Mutating a minibinder against a Bifidobacterium ATP-binding protein

The target was an ATP-binding protein from Bifidobacterium, or possibly one domain of it: MFVADFLRELFGNIARYADPTQRYVVLVSAAQDHVTIDVTDRPRQGGTTLEGRHSGLAYYRERVLHAHGDWDVREKRGQWVLHASVPVDNAG

The starting design was this 69-residue minibinder: PPIRVRVSQDGDEQVIDLDGDLPARVRARIDGDVLHFRHVFAAPITPDVQRAQLRVALEVLLDALAQVL

This is the structural model for those sequences.
């Protein structure tokens, strides 16, 4: 399932790139027609952290946008913030 | 590394407390056919413990997601 693979990548990114001494939050809301995902963490100090996340998420971004979902990824003041809304209802 | 897990029920909400001294908490509720899932990490821990907590939280999320999708 696409959403499950996406969530596995997001949780893997926290483990690989988030500062373990700082707070993170994962919120997921799922109904039969949509899954909404919000992730906030503080990246570890490192020159490739943002680049690694972008390359690992590129496939999922393309799939979400192709399905007419929402995608917003920002990094500001040491925080990494993702919002995604993924349409999932094939039966109406 | 081992993490401590406590499962409880608060009305329709399943609550999972991870690593009880500095709890990382998972809250999952299925209301009809809608899942609400929240996982918050509360305090600094070692990278290995963080990874174990994330694995448990992910397993709870994916199991709950399969029930509504």
């Amino acid at each position: 399932m696409f959403v499950a693979d996406f969530l596995r990548e997001l949780f893997g990114n926290i483990a690989r790139y988030a500062d373990p001494t700082q707070r993170y939050v994962v919120l997921v809301s799922a109904a039969q027609d949509h899954v909404t995902i919000d992730v906030t963490d503080r990246p570890r100090q490192g020159g490739t952290t943002l680049e690694g996340r972008h390359s690992g998420l590129a496939y999922y971004r393309e799939r979400v946008l192709h399905a007419h979902g929402d995608w917003d990824v920002r990094e500001k003041r040491g925080q990494w913030v993702l919002h995604a809304s993924v349409p999932v209802d094939n039966a109406g | 590394p081992p993490i401590r897990v406590r499962v409880s029920q608060d009305g329709d909400e399943q609550v999972i407390d991870l690593d009880g001294d500095l709890p990382a908490r998972v809250r999952a509720r299925i209301d009809g056919d809608v899942l609400h899932f929240r996982h918050v990490f509360a305090a600094p821990i070692t990278p290995d413990v963080q990874r174990a907590q994330l694995r448990v939280a992910l397993e709870v999320l994916l199991d709950a997601l399969a029930q509504v999708l």

All structures and binding effects here are computed estimates that experiments would have to confirm.

Trial 1 made the binder mutations His36→Gln and Phe37→Ile. What they did to predicted binding was weaken it greatly against the reference, meaning the best design so far, here the starting one. On the binder's fourth strand, His36 had only grazed the target, while Phe37 had rested against target Val28 and hydrogen-bonded to it, backbone to backbone. The variant could not be placed reliably, so its contacts were unknown.

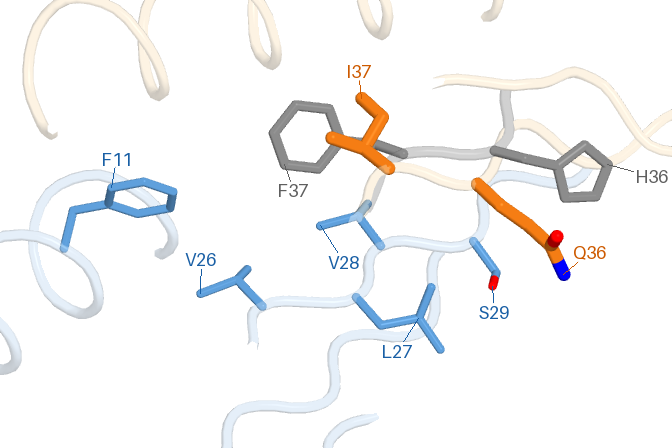
Phe37→Ile and His36→Gln are shown near target Phe11, Val28 and Ser29, with old side chains gray, new ones orange and target residues blue. Dashes in these pictures mark polar contacts in a single prediction; the text follows the consensus of the predictions, so the two can differ.

In comparison to the reference, the trial 2 binder, carrying Phe37→Leu and Leu58→Val, showed a large loss of predicted affinity. Leu58, on the binder's first helix, had lain against target Leu7, Arg8 and Phe11. No dependable pose emerged. Shrinking both hydrophobic side chains may have left the interface underfilled.

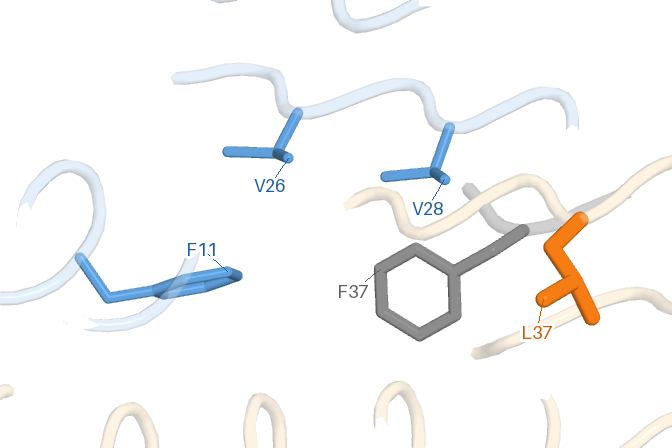
Phe37→Leu is shown with target Phe11, Val26 and Val28.

Trial 3 combined Leu35→Ile with Phe37→Leu, and the direction of predicted binding was downward. The binder's strand slid along the target: residue 35 switched its backbone pairing from target Ala30 to Val28, and residue 37 from target Val28 to Val26, which binder His39 gave up. These side chains may therefore help set how the strands line up.

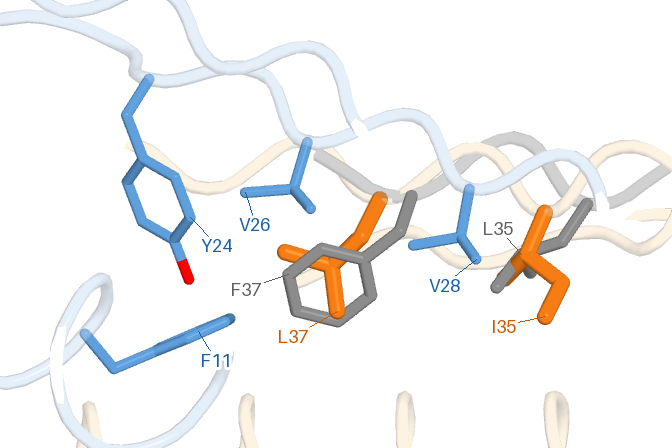
Phe37→Leu and Leu35→Ile are shown with target Phe11, Tyr24, Val26 and Val28, the old binder laid onto the new pose.

For predicted binding, Phe41→Lys in trial 4 was highly beneficial, and this variant became the reference. On the fourth strand, phenylalanine had leaned on target Gln22 and Tyr24. Lysine kept the packing and backbone pairing with Tyr24 and added hydrogen bonds to the backbone of target Pro20 and Gln22. Binder Gln50 also gained hydrogen bonds to the target backbone at Ile14 and Ala18. Lysine probably suited this spot because its carbon chain can lie along a ring while its amino group reaches a loop's carbonyl oxygens.

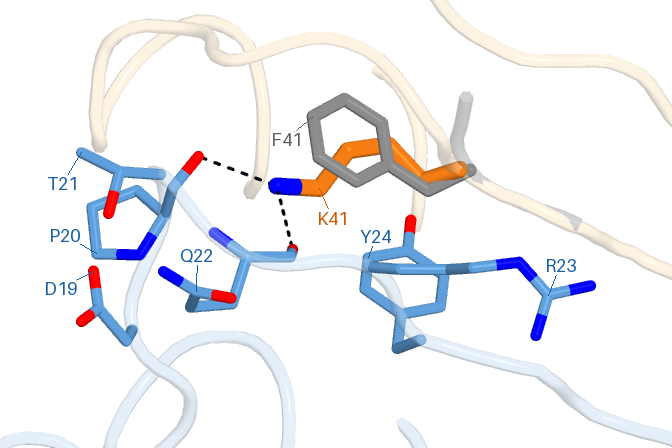
Phe41→Lys is shown with target Pro20, Gln22 and Tyr24.

Trial 5 brought Lys41→Leu and Gln50→Phe, and predicted binding worsened. Leucine still met target Tyr24, and Phe50, on the binder's helix, spread over target Ile14, Ala15, Ala18, Pro20 and Tyr24. But neither side chain could hydrogen-bond to the target's backbone, and the wider packing apparently did not compensate.

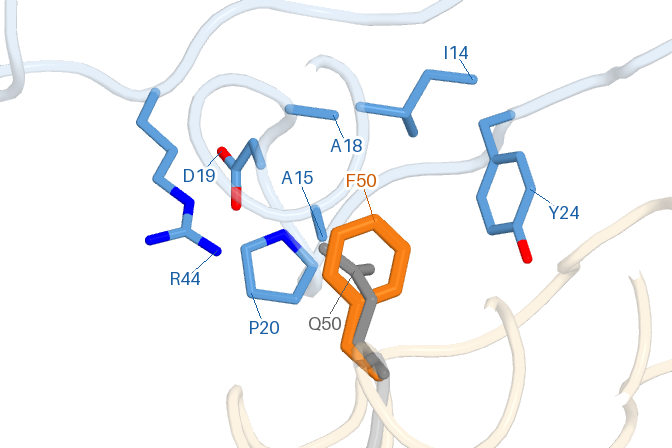
Gln50→Phe is shown with target Ile14, Ala15, Ala18, Pro20 and Tyr24.

What Lys41→Phe and Val60→Ile did in trial 6 was weaken predicted binding. Binder position 60, in the helix, had no lasting target contact in either form. Restoring phenylalanine removed lysine's hydrogen bonds to the target loop, and binder Gln50 lost its own, making position 41 the likelier cause.

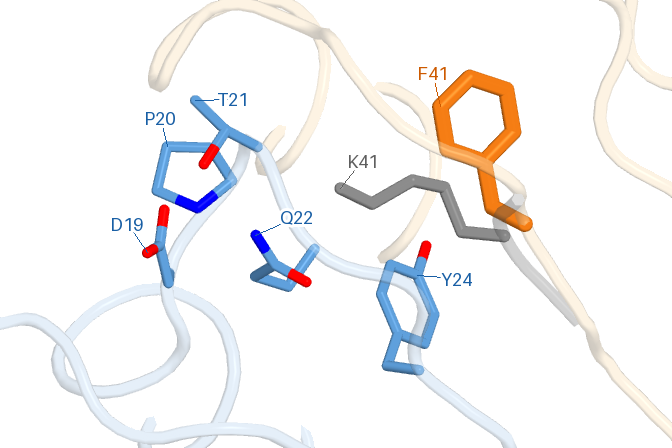
Lys41→Phe is shown with target Pro20, Gln22 and Tyr24.

Compared with the reference, the trial 7 binder, carrying Lys41→Phe and Ile45→Val, lost predicted affinity. The ring touched target Pro20, Gln22 and Tyr24 but could not replace lysine's side-chain hydrogen bonds. Binder loop residue 45 also lost its backbone bond to target Pro20, so the hold on that target loop appeared looser.

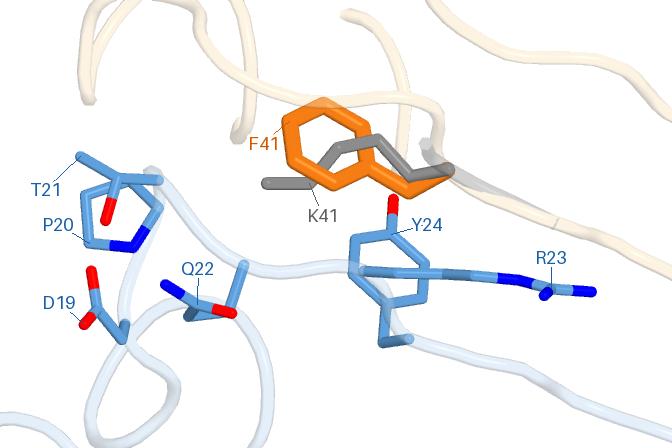
Lys41→Phe is shown beside target Asp19 through Tyr24.

Trial 8 paired Phe37→Met with Lys41→Glu, and predicted binding went steeply downward. Methionine stayed on target Val28 but lost the contact that Phe37 made with target Phe11 in the reference. Glutamate stayed on target Tyr24 without bonding to the neighboring loop, as expected of a carboxylate, which has no hydrogen to offer a carbonyl. Either loss could have mattered.

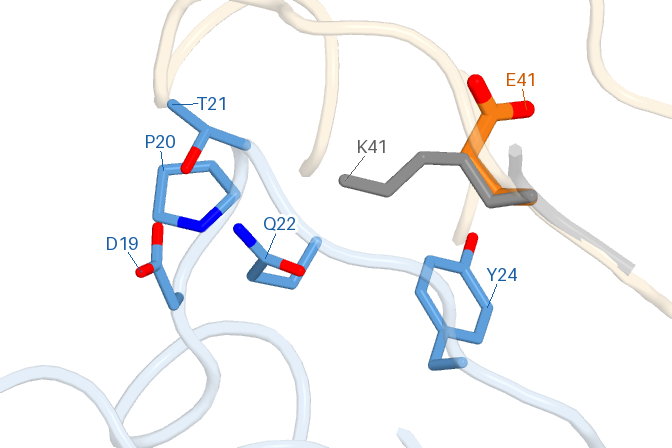
Lys41→Glu is shown with target Asp19, Pro20, Gln22 and Tyr24.

For predicted binding, His36→Tyr with Gln50→Arg in trial 9 was harmful. Binder position 36 remained peripheral. Arginine bonded to the target backbone at Ala15, Ala18 and Asp19, but brought its positive charge near target Arg44, and binder Lys41 lost its bond to target Gln22. Repulsion and that disturbance may have outweighed the new bonds.

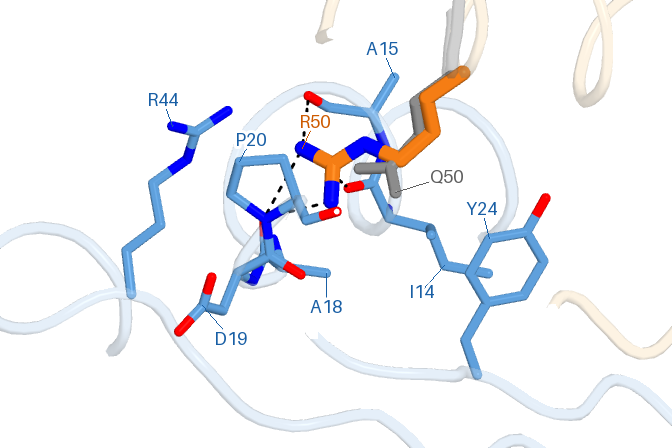
Gln50→Arg is shown with target Ala15, Ala18, Asp19 and Arg44.

Trial 10 concerned Leu35→Val alone, and predicted binding roughly held. The shorter side chain no longer rested on target Ala30, but the backbone hydrogen bond survived, suggesting that strand pairing mattered more here than that packing. The reference kept its leucine.

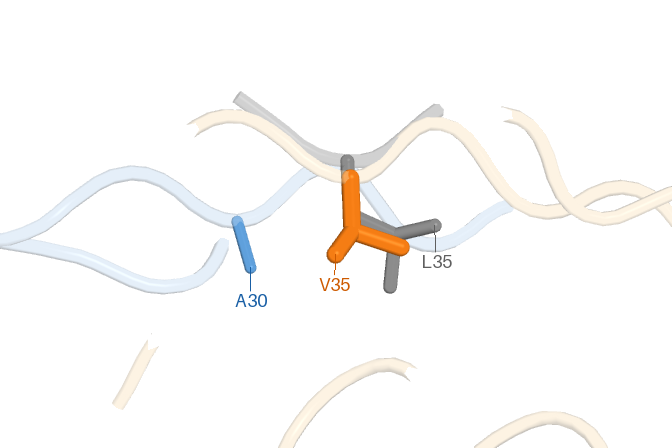
Leu35→Val is shown with target Ala30.

In trial 11, what Phe37→Asp and Thr46→Ile did to predicted binding was weaken it severely. Binder Thr46, in a loop, had merely brushed target Pro20, whereas Phe37 had sat against target Phe11 and Val28. The variant had no trustworthy pose, but putting a charge among those hydrophobic side chains would plausibly be costly.

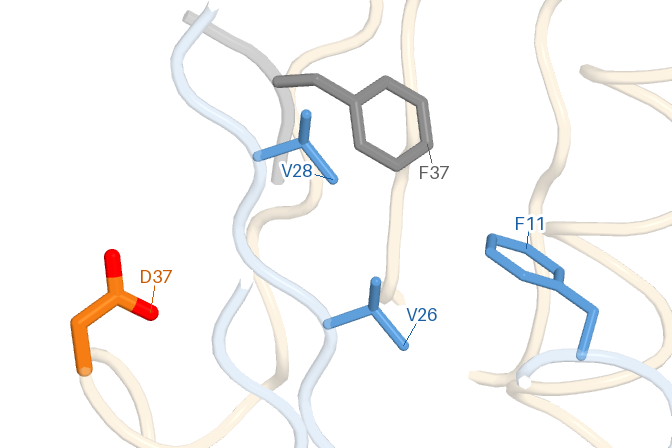
Phe37→Asp is shown with target Phe11, Val26 and Val28, the variant laid onto the earlier design's pose.

Against the reference, the trial 12 binder, carrying only Ala57→Arg, showed a large drop in predicted affinity. This helix alanine had lain just within reach of target Phe11. There was probably no room for a long, charged side chain, although no reliable complex was available to confirm that.

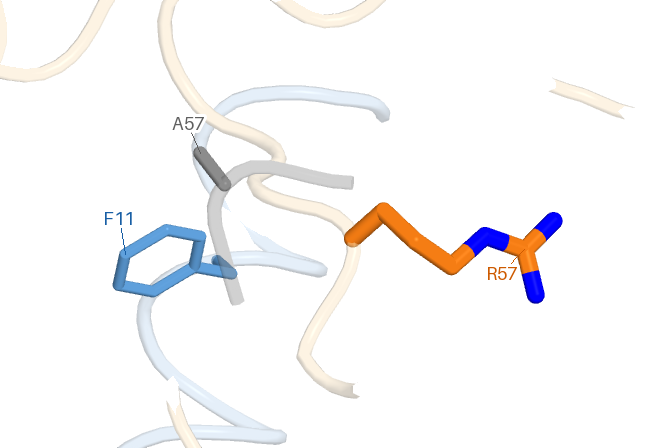
Ala57→Arg is shown with target Phe11, the variant laid onto the earlier design's pose.

Trial 13 paired Ala42→Asp with Ile45→Val, and predicted binding moved upward, so both loop mutations entered the reference. Alanine had hardly reached target Arg23, whereas aspartate lay against it and formed a salt bridge. Valine kept the backbone bond to target Pro20 and added packing there. The charge pairing is an attractive explanation, but neither mutation was tested alone.

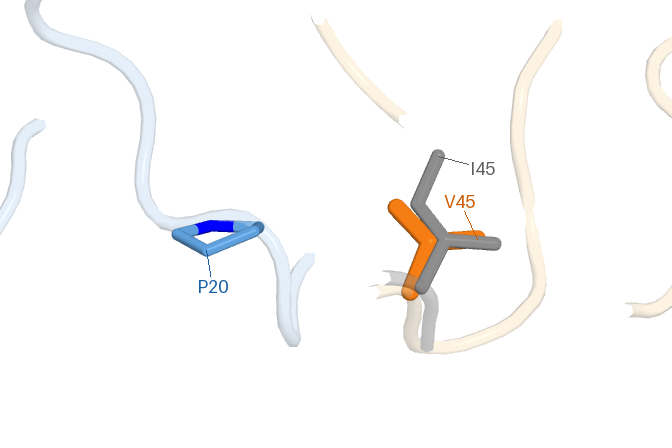
Ile45→Val is shown with target Pro20.

For predicted binding, Arg38→Gln with Lys41→Arg in trial 14 was essentially inconsequential, and the reference stayed. Glutamine covered target Leu27 as arginine had. Binder Arg41 preserved lysine's contacts and also bonded to the backbone of target Asp19, consistent with position 41 suiting a long, positively charged hydrogen-bond donor.

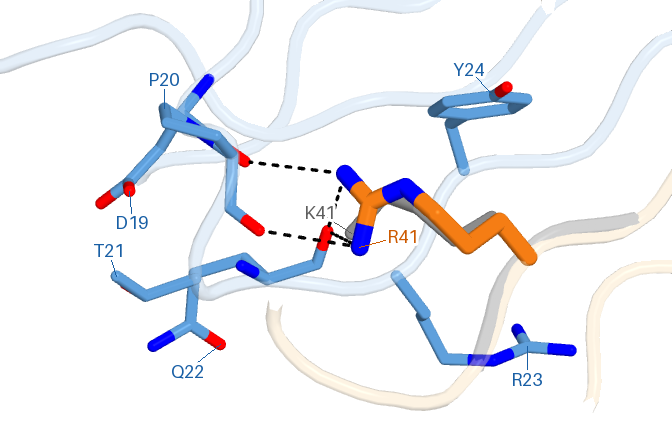
Lys41→Arg is shown with target Asp19, Pro20, Gln22 and Tyr24.

Trial 15 brought Asp33→Leu and Leu69→Met, and predicted binding worsened sharply. Binder loop residue 33 lost its light contact with target Ala30 through Gln32, and the binder's terminal residue 69 moved from target Gln32 to Val35. The whole pose shifted, with binder Ile3 replacing Leu35 as the backbone partner of target Ala30. The contacts did not reveal which mutation drove this.

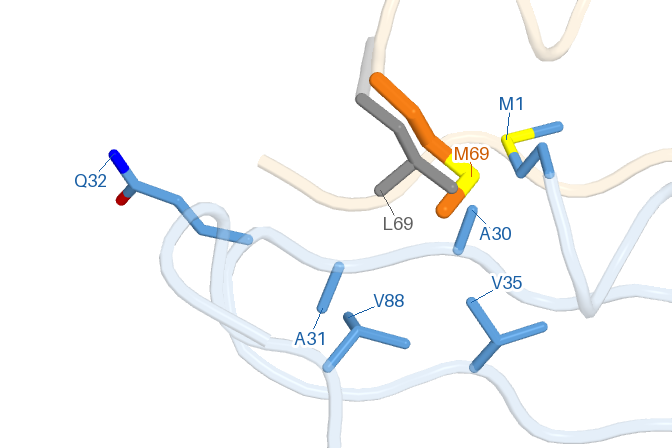
Leu69→Met is shown with target Met1, Gln32 and Val35.

What Ala28→Ile and Ala43→Gly did in trial 16 was strengthen predicted binding, and both were carried forward. Position 28, on the binder's third strand, made no steady contact before or after, and loop position 43 still only skimmed target Pro20. Elsewhere, binder Asp33 gained a hydrogen bond to target Gln32, while binder Gln50 lost one to target Ile14. These contacts do not explain the gain, which might reflect the binder's own packing or loop shape.

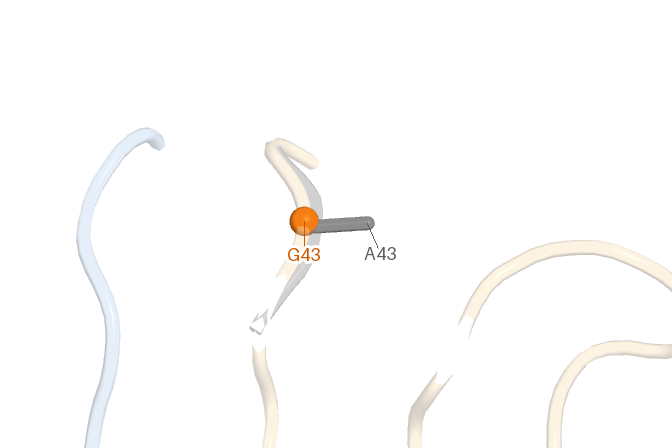
Ala43→Gly is shown with no target residue close enough to draw.

In comparison to the reference, the trial 17 binder, carrying Lys41→Ile, showed a loss of predicted affinity. Isoleucine retained the packing and backbone pairing with target Tyr24 but gave up the bonds to target Pro20 and Gln22, and binder Gln50 lost its bond to target Ala18. Because this mutation came alone, it supported the inference that lysine's polar tip mattered.

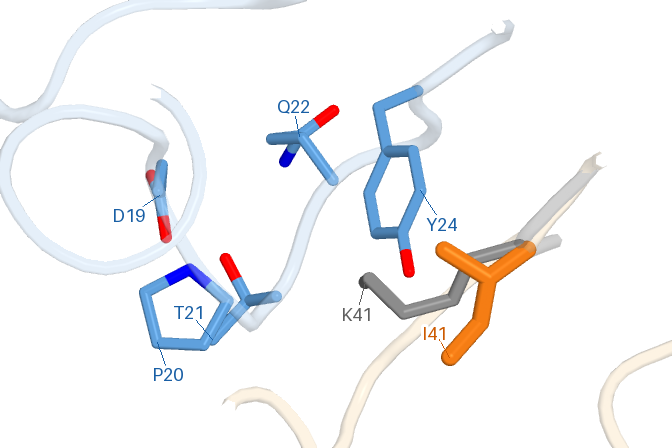
Lys41→Ile is shown with target Pro20, Gln22 and Tyr24.

The best design overall came from trial 16 and was predicted to bind far better than the start. It carried Ala28→Ile, Phe41→Lys, Ala42→Asp, Ala43→Gly and Ile45→Val: PPIRVRVSQDGDEQVIDLDGDLPARVRIRIDGDVLHFRHVKDGPVTPDVQRAQLRVALEVLLDALAQVL

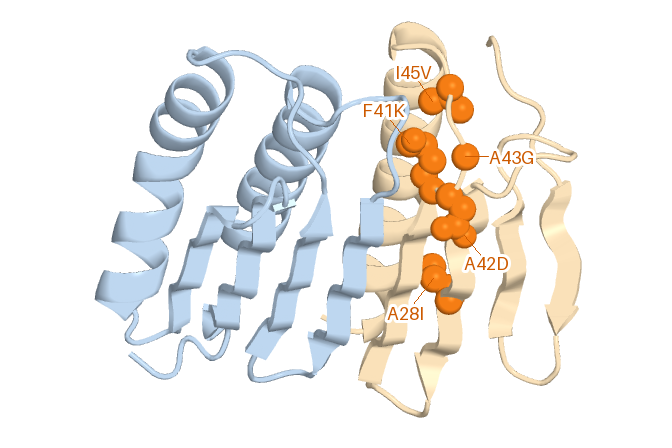
The whole final complex is shown with the target pale blue, the binder pale orange and side chains that differ from the start as orange spheres.

So what did this target want from a binder? The predictions favored a strand paired along its own, with binder residues 35, 37, 39 and 41 bonded to the backbone of target Ala30, Val28, Val26 and Tyr24. Beside that strand, binder Leu54, Leu58, Leu61 and Leu62 covered the hydrophobic surface around target Leu7 and Phe11. The favored binder side chains there were leucine or valine at 35, a small alanine at 57 and phenylalanine at 37, though that ring was only ever replaced alongside another mutation.

Around the target loop from Ala18 to Arg23, the predictions favored polar partners, most clearly lysine at binder position 41, with arginine a plausible substitute. They also favored glutamine at 50, aspartate at 42 together with valine at 45, and, for unclear reasons, isoleucine at 28 together with glycine at 43. They argued against hydrophobic or acidic residues at 41, charges beside target Phe11, a positive charge near target Arg44, and mutations that pulled the paired strands out of register.